# Binding the Acidic Face of Glycine Cleavage System H Protein

## The two sequences

The target is the glycine cleavage system H protein from Bacteroidota, possibly one domain of it. This protein carries a lipoyl group that shuttles intermediates between the enzymes of glycine breakdown.

Target sequence: MNIPADLKYTQDHEWVRVEGDVAVVGVTDFAQGELGDVVFVEIETEGETLDKGETFGTVEAVKTVSDLFMPVGGEVAEFNEDLADDPELVNKDPYGKGWMIKVNIADAAELDDLMDADAYKAMIEA

The binder is a 66-residue minibinder made of helices.

Starting binder sequence: LSEREKEWLKRSIRRAFEIIDRAPVGDLERVLEELVREAESAPEKEEGREVLIRMIRRRVAKRLNQ

In silico complex, binder last:
């Protein structure tokens, strides 16, 4: 199970890579394993400004469906269009090609509540 | 699911969603029944058919909530 040391994490199994004023967001390797085969990713919130914790989309997997939650508030500036045709990228490369949205961060202080890799690992191993 | 079944699902979901998204609201019940019947008769394994039917029902429900 891969938990990159340089990312931030949520209780809902989203990861965040901070690139300046932008947060790149996806689901963790743990989450994709729990979901199983992803067959559809629905993100229709591009261009919207959403609060931290607000739903930005859904992932449909063979076993279940899961909501996706904003790890930080801001404008959903971009969604990964490759996921429309290749939802399995979420399973195959969750931290790379499986990224989901880019958020123009409204309040960087909201990042302070997120877990580092060690805290996230401790949470999923409890 | 096999790679072939996942490809079938992706194509089937895309097709079904295009039909549901374009249908007038007054046609959605008929469209749902037709798409479910079509999915139930598909030659794929029961697991793949069940996923497709679940997604069809969810998409119609989403249209009805709009």
């Amino acid at each position: 199970m891969n938990i990159p040391a340089d990312l931030k994490y949520t209780q809902d199994h989203e990861w965040v890579r901070v690139e300046g004023d932008v947060a790149v967001v996806g689901v963790t390797d743990f989450a994709q394993g729990e979901l199983g085969d992803v067959v559809f990713v629905e993100i229709e919130t591009e261009g919207e400004t959403l609060d931290k914790g607000e739903t930005f989309g859904t992932v449909e997997a063979v076993k279940t469906v899961s909501d996706l939650f904003m790890p930080v508030g801001g404008e959903v500036a971009e969604f990964n269009e490759d996921l429309a045709d290749d939802p399995e990228l979420v399973n195959k490369d969750p931290y790379g090609k499986g990224w989901m949205i880019k958020v123009n961060i409204a309040d960087a202080a909201e990042l302070d509540d997120l877990m580092d890799a060690d805290a996230y690992k401790a949470m999923i191993e409890a | 699911l096999s790679e072939r079944e996942k490809e079938w699902l992706k194509r089937s979901i895309r097709r079904a969603f295009e039909i549901i998204d374009r249908a007038p609201v007054g046609d959605l019940e008929r469209v749902l029944e037709e798409l479910v019947r079509e999915a139930e008769s598909a030659p794929e394994k029961e697991e793949g058919r069940e996923v497709l039917i679940r997604m069809i029902r969810r998409r119609v429900a989403k249209r009805l909530n709009q």

Structures and binding effects alike are a prediction model's reasonable guesses, not measured results.

## The site

The target offers a greasy patch, with V39, F40 and V65 on strands and V62 in a loop, ringed by acids: D37, E42, E44, E60, D85 and E88. Binder helices 1 and 3 cover it. From helix 1, K6 pairs with D37, K10 with E88 and R14 with D85, while I13 and F17 lie against F40. From helix 3, R54 and R58 pair with E60, R59 and K62 with E42 and E44, and V51 and M55 supply nonpolar contact.

## Helix 3's basic row and the core of helix 1

Trial 1 makes R54L/R58T/K62L. In the parent, R54 pairs with target E60 and hydrogen-bonds to the backbone of A61 and V62; R58 pairs with E60 and rests on V65; K62 pairs with E42 and E44. So here's the deal with this variant: it is predicted to bind the target far worse. The model settles on no reliable pose, so the new contacts can't be read. Three positive charges facing acids are gone, which probably contributes. The parent stays.

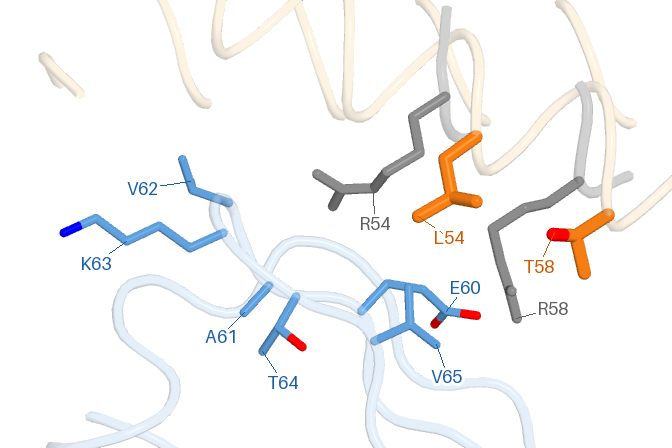
R54L and R58T near target residues E60, A61, V62, K63, T64 and V65, with old side chains gray, new ones orange and the target blue. Only one of the repeated predictions is pictured each time, with dashes for its possible hydrogen bonds; only those that persist from model to model count as bonds in the text.

Trial 2 makes L9I on helix 1, where L9 only grazes target V39. Predicted binding strength for L9I seems level with the parent's. I9 now rests more firmly on V39, but one nonpolar side chain has replaced another of the same size, so little change is unsurprising. The mutation is not carried forward.

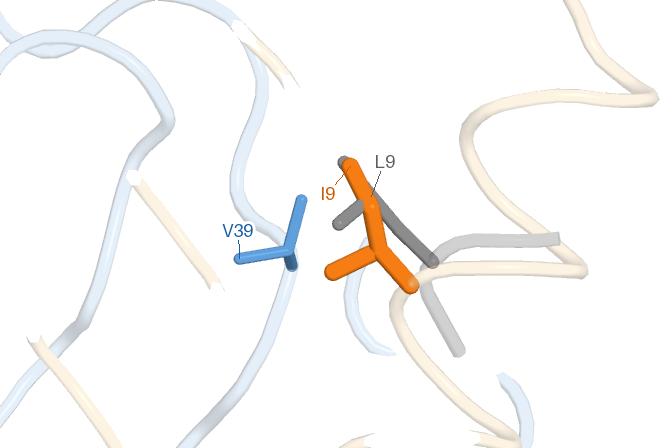
L9I beside target residue V39.

Trial 3 makes K6G/K10A/R14E, all on helix 1. K6 pairs with target D37; K10 pairs with E88, touches P87 and hydrogen-bonds to the backbone of D85; R14 pairs with D85. The change has a large predicted effect on the binder's hold on the target: much looser. No trustworthy pose emerges. Two positive charges vanish and a third becomes negative beside an acidic surface, a likely source of repulsion. The parent is kept.

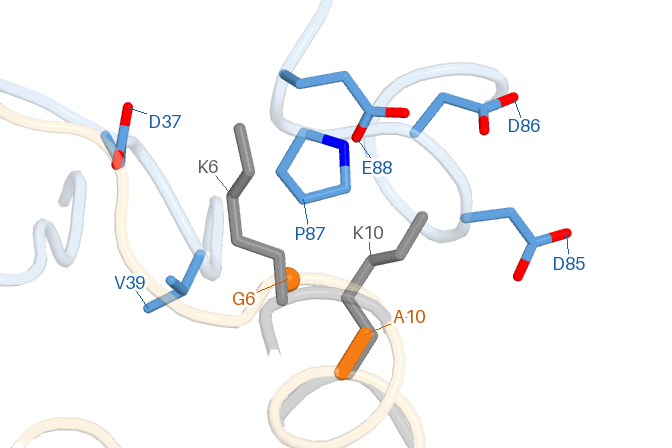
K10A and K6G, laid onto the earlier design's pose, near target residues D37, V39, D85, D86, P87 and E88.

Trial 4 makes F17T, removing an aromatic ring that lies against target F40. Re: F17T on this binder, the prediction is that it binds the target just like the parent. T17 hardly reaches F40, while R59 gains contact with target E42 and binder D21 comes near E44, a like charge. The R59 contact may offset the lost ring. F17 remains in the parent.

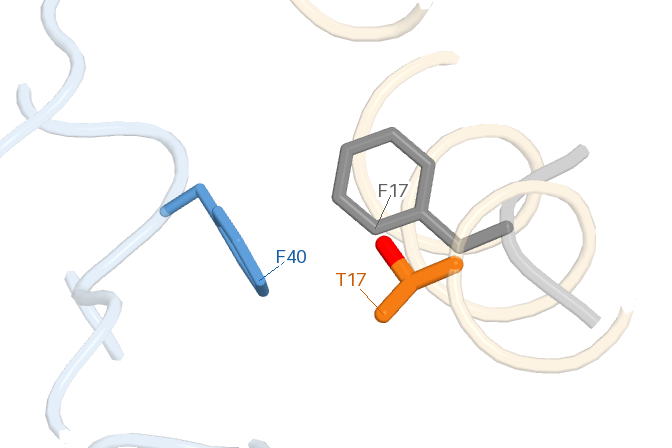
F17T beside target residue F40.

## Both helices at once

Trial 5 makes R14K/R54K/R58W. R14 pairs with target D85, R54 with E60 and the backbone of A61 and V62, and R58 with E60 while touching V65. Summed up in a word, the predicted result is worse, and by a wide margin. The model cannot place the variant with confidence. Positions 14 and 54 keep their positive charge, so charge lost there cannot be the explanation; which mutation does the harm is unresolved. The parent is unchanged.

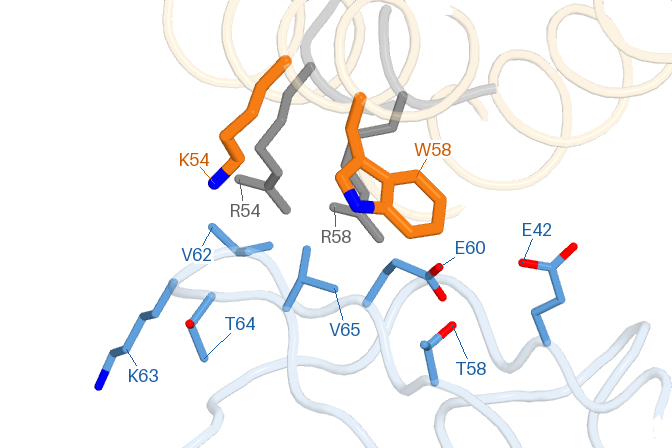
R54K and R58W near target residues E42, T58, E60, V62, K63, T64 and V65.

Trial 6 makes L1K/M55E/R58M. L1 rests on target V62, M55 on F40 and E60, and R58 pairs with E60 and touches V65. It is through these three mutations that the binder is modified, and its predicted affinity for the target falls steeply. Again the pose is too uncertain to read. E55 would put a negative charge where methionine met F40 and E60, a plausible part of the loss. None of the three is retained.

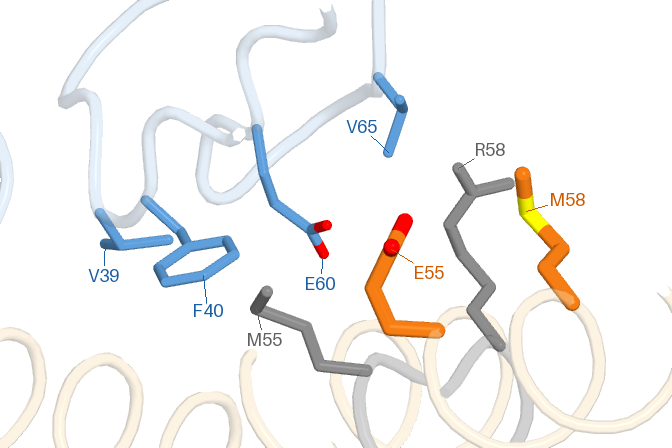
M55E and R58M near target residues V39, F40, E60 and V65.

Trial 7 makes F17Y/R54I/R59Y. F17 lies on target F40, R54 pairs with E60 and bonds to the backbone of A61 and V62, and R59 pairs with E42 and E44. The deal here is that the variant is predicted to bind the target far worse. Its placement is unreliable, and the contacts are unknown. Two positive charges opposite acids are lost, which may matter more than the added tyrosines. The parent stands.

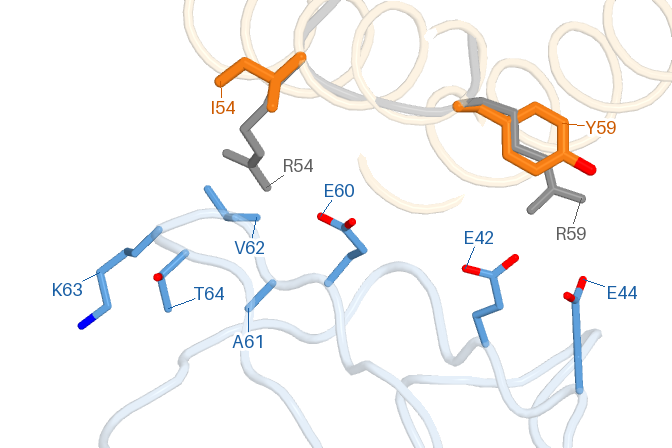
R54I and R59Y, laid onto the earlier design's pose, near target residues E42, E44, E60, A61, V62, K63 and T64.

## Position 6 and position 58

Trial 8 makes K6R. K6 touches target D37 and forms a salt bridge with it. Predicted binding strength for K6R seems much higher than for the parent. R6 pairs with both D37 and E88, rests on E88 and hydrogen-bonds to the backbone of V38; L1 also gains contact with D37, partly through its own backbone. Arginine's longer, broader charged group probably helps it engage two acids. R6 joins the parent.

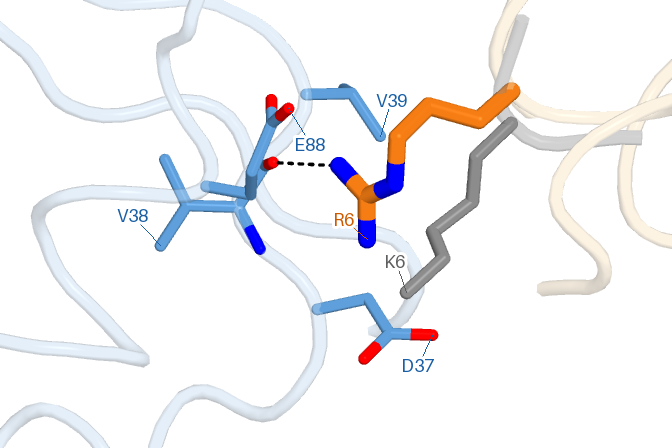
K6R near target residues D37, V38, V39 and E88.

Trial 9 makes R58L, replacing a residue that pairs with target E60 and rests on V65. Its predicted effect on the binder's hold on the target: looser. L58 makes only slight contact with E60 and V65, and R6 loses its salt bridge with E88. Leucine cannot pair with E60, a probable cost. R58 stays in the parent.

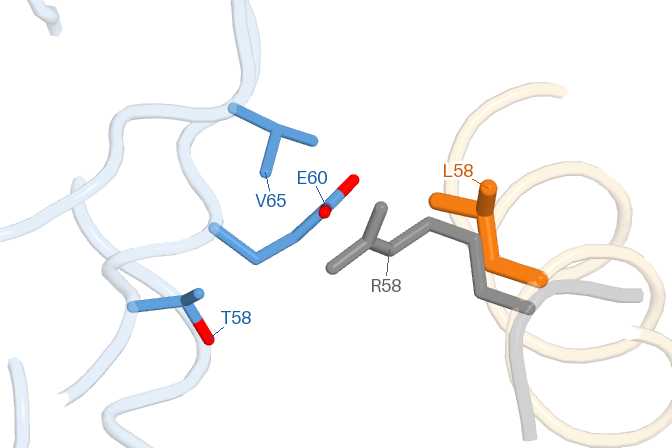
R58L near target residues T58, E60 and V65.

Trial 10 makes R14S/E47S/R58A. R14 pairs with target D85, E47 lies on V62, and R58 pairs with E60 and touches V65. Re: this trio, the binder is predicted to hold the target much more loosely. S14 and A58 make no lasting contact, and S47 only grazes V62. Small, uncharged side chains likely leave both salt bridges unreplaced. The parent is unchanged.

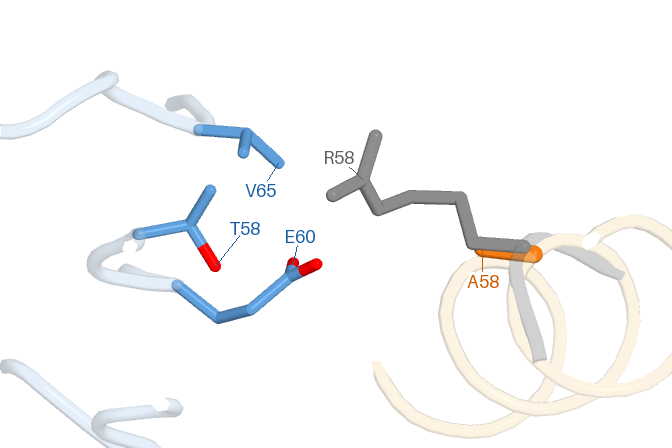
R58A near target residues T58, E60 and V65.

## Off the contact surface and along helix 1

Trial 11 makes E40R on helix 2, at a position with no lasting contact with the target. In a word, the predicted result is neutral. R40 makes no lasting contact either, which fits the small effect. The parent keeps E40.

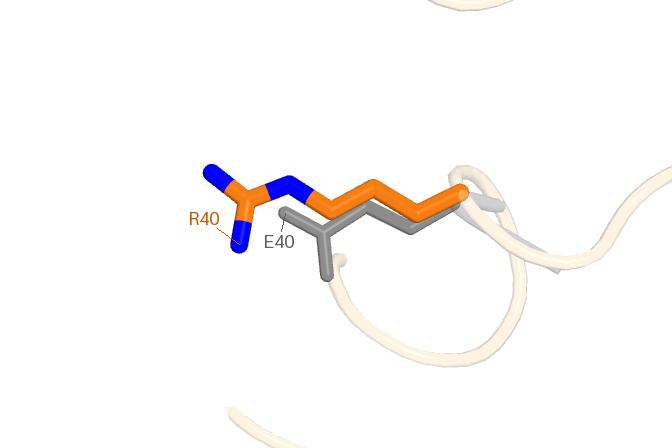
E40R, with no target residue close enough to be drawn.

Trial 12 makes F17Y/R49K/R59K. F17 lies on target F40, R49 touches nothing steadily, and R59 pairs with E42 and E44. With these changes, the binder's predicted affinity for the target falls. Y17 still covers F40 and K49 remains clear of the target, but K59 barely meets its two acids, and R54 loses contact with V65. The weaker contact at position 59 may contribute, though the positive charge survives. The parent is kept.

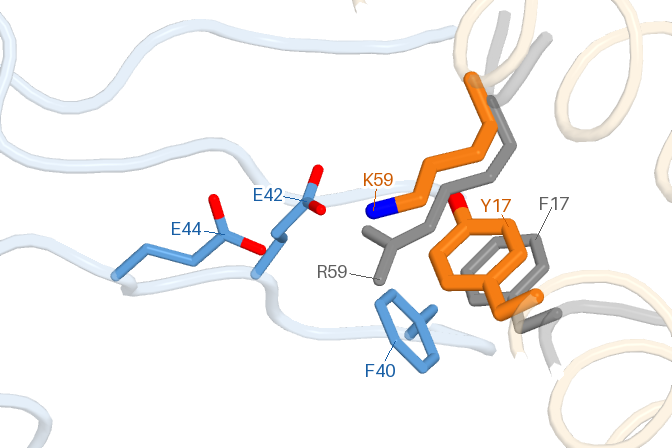
R59K and F17Y near target residues F40, E42 and E44.

Trial 13 makes L9Y/K10I/V51T. L9 grazes target V39; K10 pairs with D86 and E88, touches P87 and hydrogen-bonds to the backbone of D85; V51 rests on V62. The deal with this variant is that it is predicted to bind the target worse. Y9 reaches V39 and V62, and T51 keeps V62 while bonding to its backbone, but I10 retains only P87. R6 also loses E88. Losing the charge at position 10 is a likely cost, not an isolated one. The parent stays.

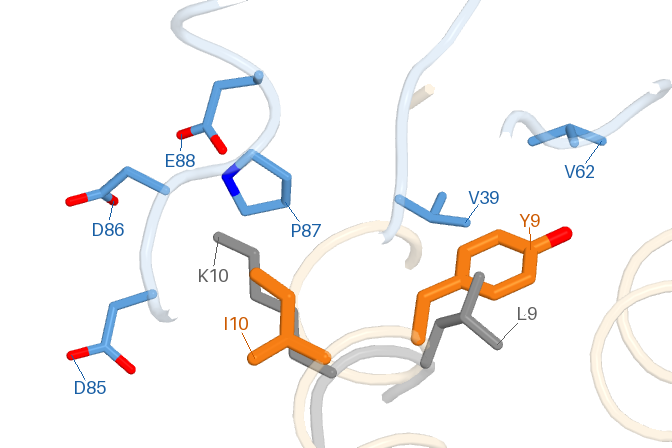
K10I and L9Y near target residues V39, V62, D85, D86, P87 and E88.

Trial 14 makes S41R on helix 2, where S41 has no steady contact with the target. Predicted binding strength for S41R seems level with the parent's. R41 has no steady contact either, consistent with a position off the interface. S41 remains.

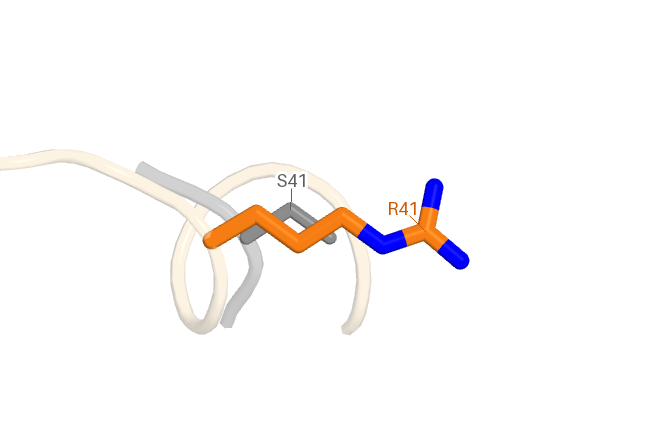
S41R, with no target residue close enough to be drawn.

## The aromatic core and the flanking positions

Trial 15 makes I13W/R15E/R58L. I13 lies on target F40, R15 touches nothing steadily, and R58 pairs with E60 and rests on V65. The predicted effect on the binder's hold on the target: tighter. W13 covers F40, L58 rests on V65, M55 gains V39, and R14 bonds to the backbone of A84, while K10 loses D86 and P87 and L1 loses D37. Since R58L alone weakens predicted binding, the gain probably needs I13W, R15E or both; tryptophan's large nonpolar surface may help. All three enter the parent.

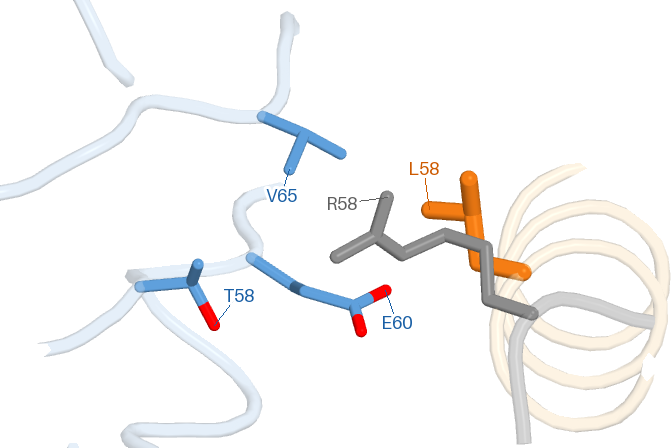
R58L near target residues T58, E60 and V65.

Trial 16 makes V51F on helix 3, where V51 rests on target V62. Re: V51F on this binder, it is predicted to bind the target much more loosely. The model offers no dependable pose. Phenylalanine is much bulkier than valine, so crowding is a reasonable suspicion. V51 stays in the parent.

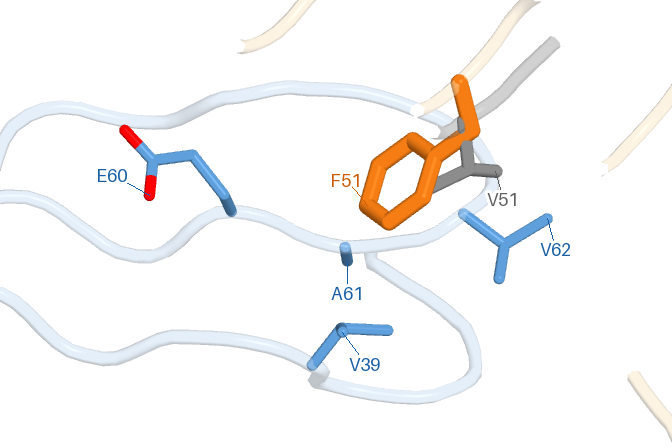
V51F near target residues V39, E60, A61 and V62.

Trial 17 makes R54Q/M55L/L58Q. R54 bonds to the backbone of target A61 and V62 and touches V65; M55 lies on V39 and F40; L58 rests on V65. In a word, the predicted result is worse, by a large margin. Q54 and Q58 make only glancing contacts, and L55 trades V39 for E60. K10 regains D86, P87 and E88, yet this does not compensate. Polar glutamine is probably a poor partner for V65. The parent is unchanged.

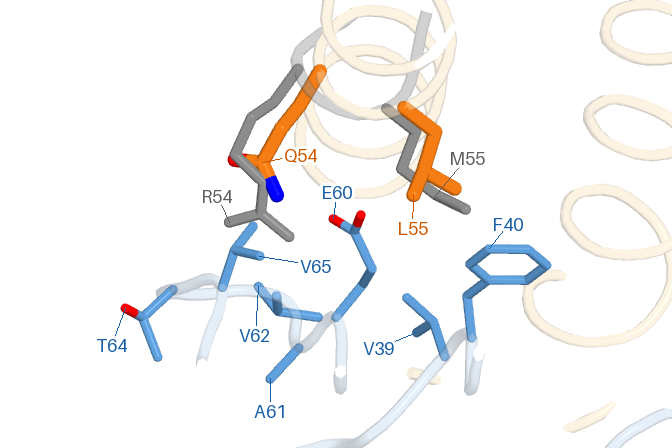
R54Q and M55L near target residues V39, F40, E60, A61, V62, T64 and V65.

Trial 18 makes E40R/K45S/G48V, at three positions without lasting contact with the target. With these changes, the binder's predicted affinity for the target rises. The new residues still make no steady contact. L1 regains D37, but R6 loses its salt bridge there and L9 leaves V39, so the contacts do not explain the gain. E40R alone is neutral in an earlier parent, leaving K45S, G48V or the combination as candidates. All three are carried forward.

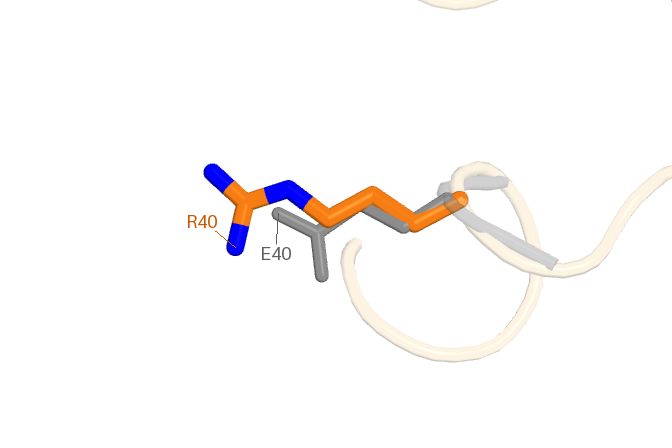
E40R, with no target residue close enough to be drawn.

## The complete interface

The best design is the parent after trial 18. It carries K6R, I13W, R15E, E40R, K45S, G48V and R58L, and its predicted binding is far stronger than the starting design's.

Final binder sequence: LSEREREWLKRSWREAFEIIDRAPVGDLERVLEELVREARSAPESEEVREVLIRMIRLRVAKRLNQ

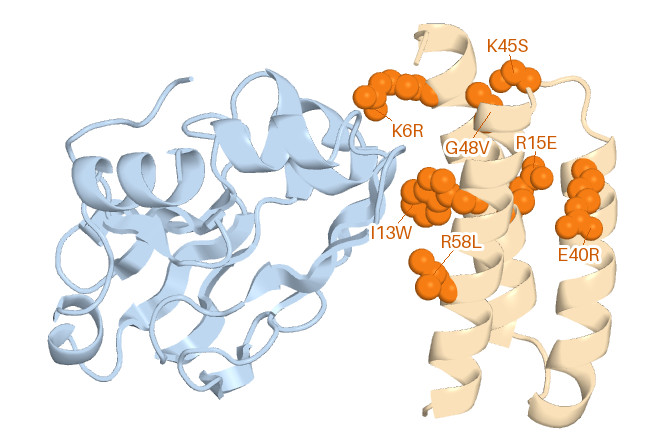
The whole final complex, with the target pale blue, the binder pale orange and the side chains that differ from the start shown as orange spheres.

## What this target wants from a binder

The predictions favor basic side chains facing the target's acids. Position 6 gives the clearest lesson: arginine alone brings a large gain over lysine. Positions 10, 14, 54, 59 and 62 also appear to want their original basic residues, since every variant changing them is predicted to do worse. Each was changed only in company, however, so none has proven its worth alone. At 54 and 59 even lysine appears in losing groups, hinting that arginine offers more than charge.

The greasy patch favors nonpolar cover at positions 13, 51 and 55. Tryptophan at 13 belongs to a winning group. Position 51 suits valine, and phenylalanine there is best avoided. Position 17 is more forgiving, since threonine alone changes little, and position 9 accepts leucine or isoleucine.

Position 58 depends on its surroundings: leucine weakens the binder alone but sits in the best design. Positions away from the target are not automatically idle, as trial 18 suggests, though arginine alone at 40 or 41 changes little. Above all, the predictions advise against stripping several basic residues at once, or placing acids where the target is already negative.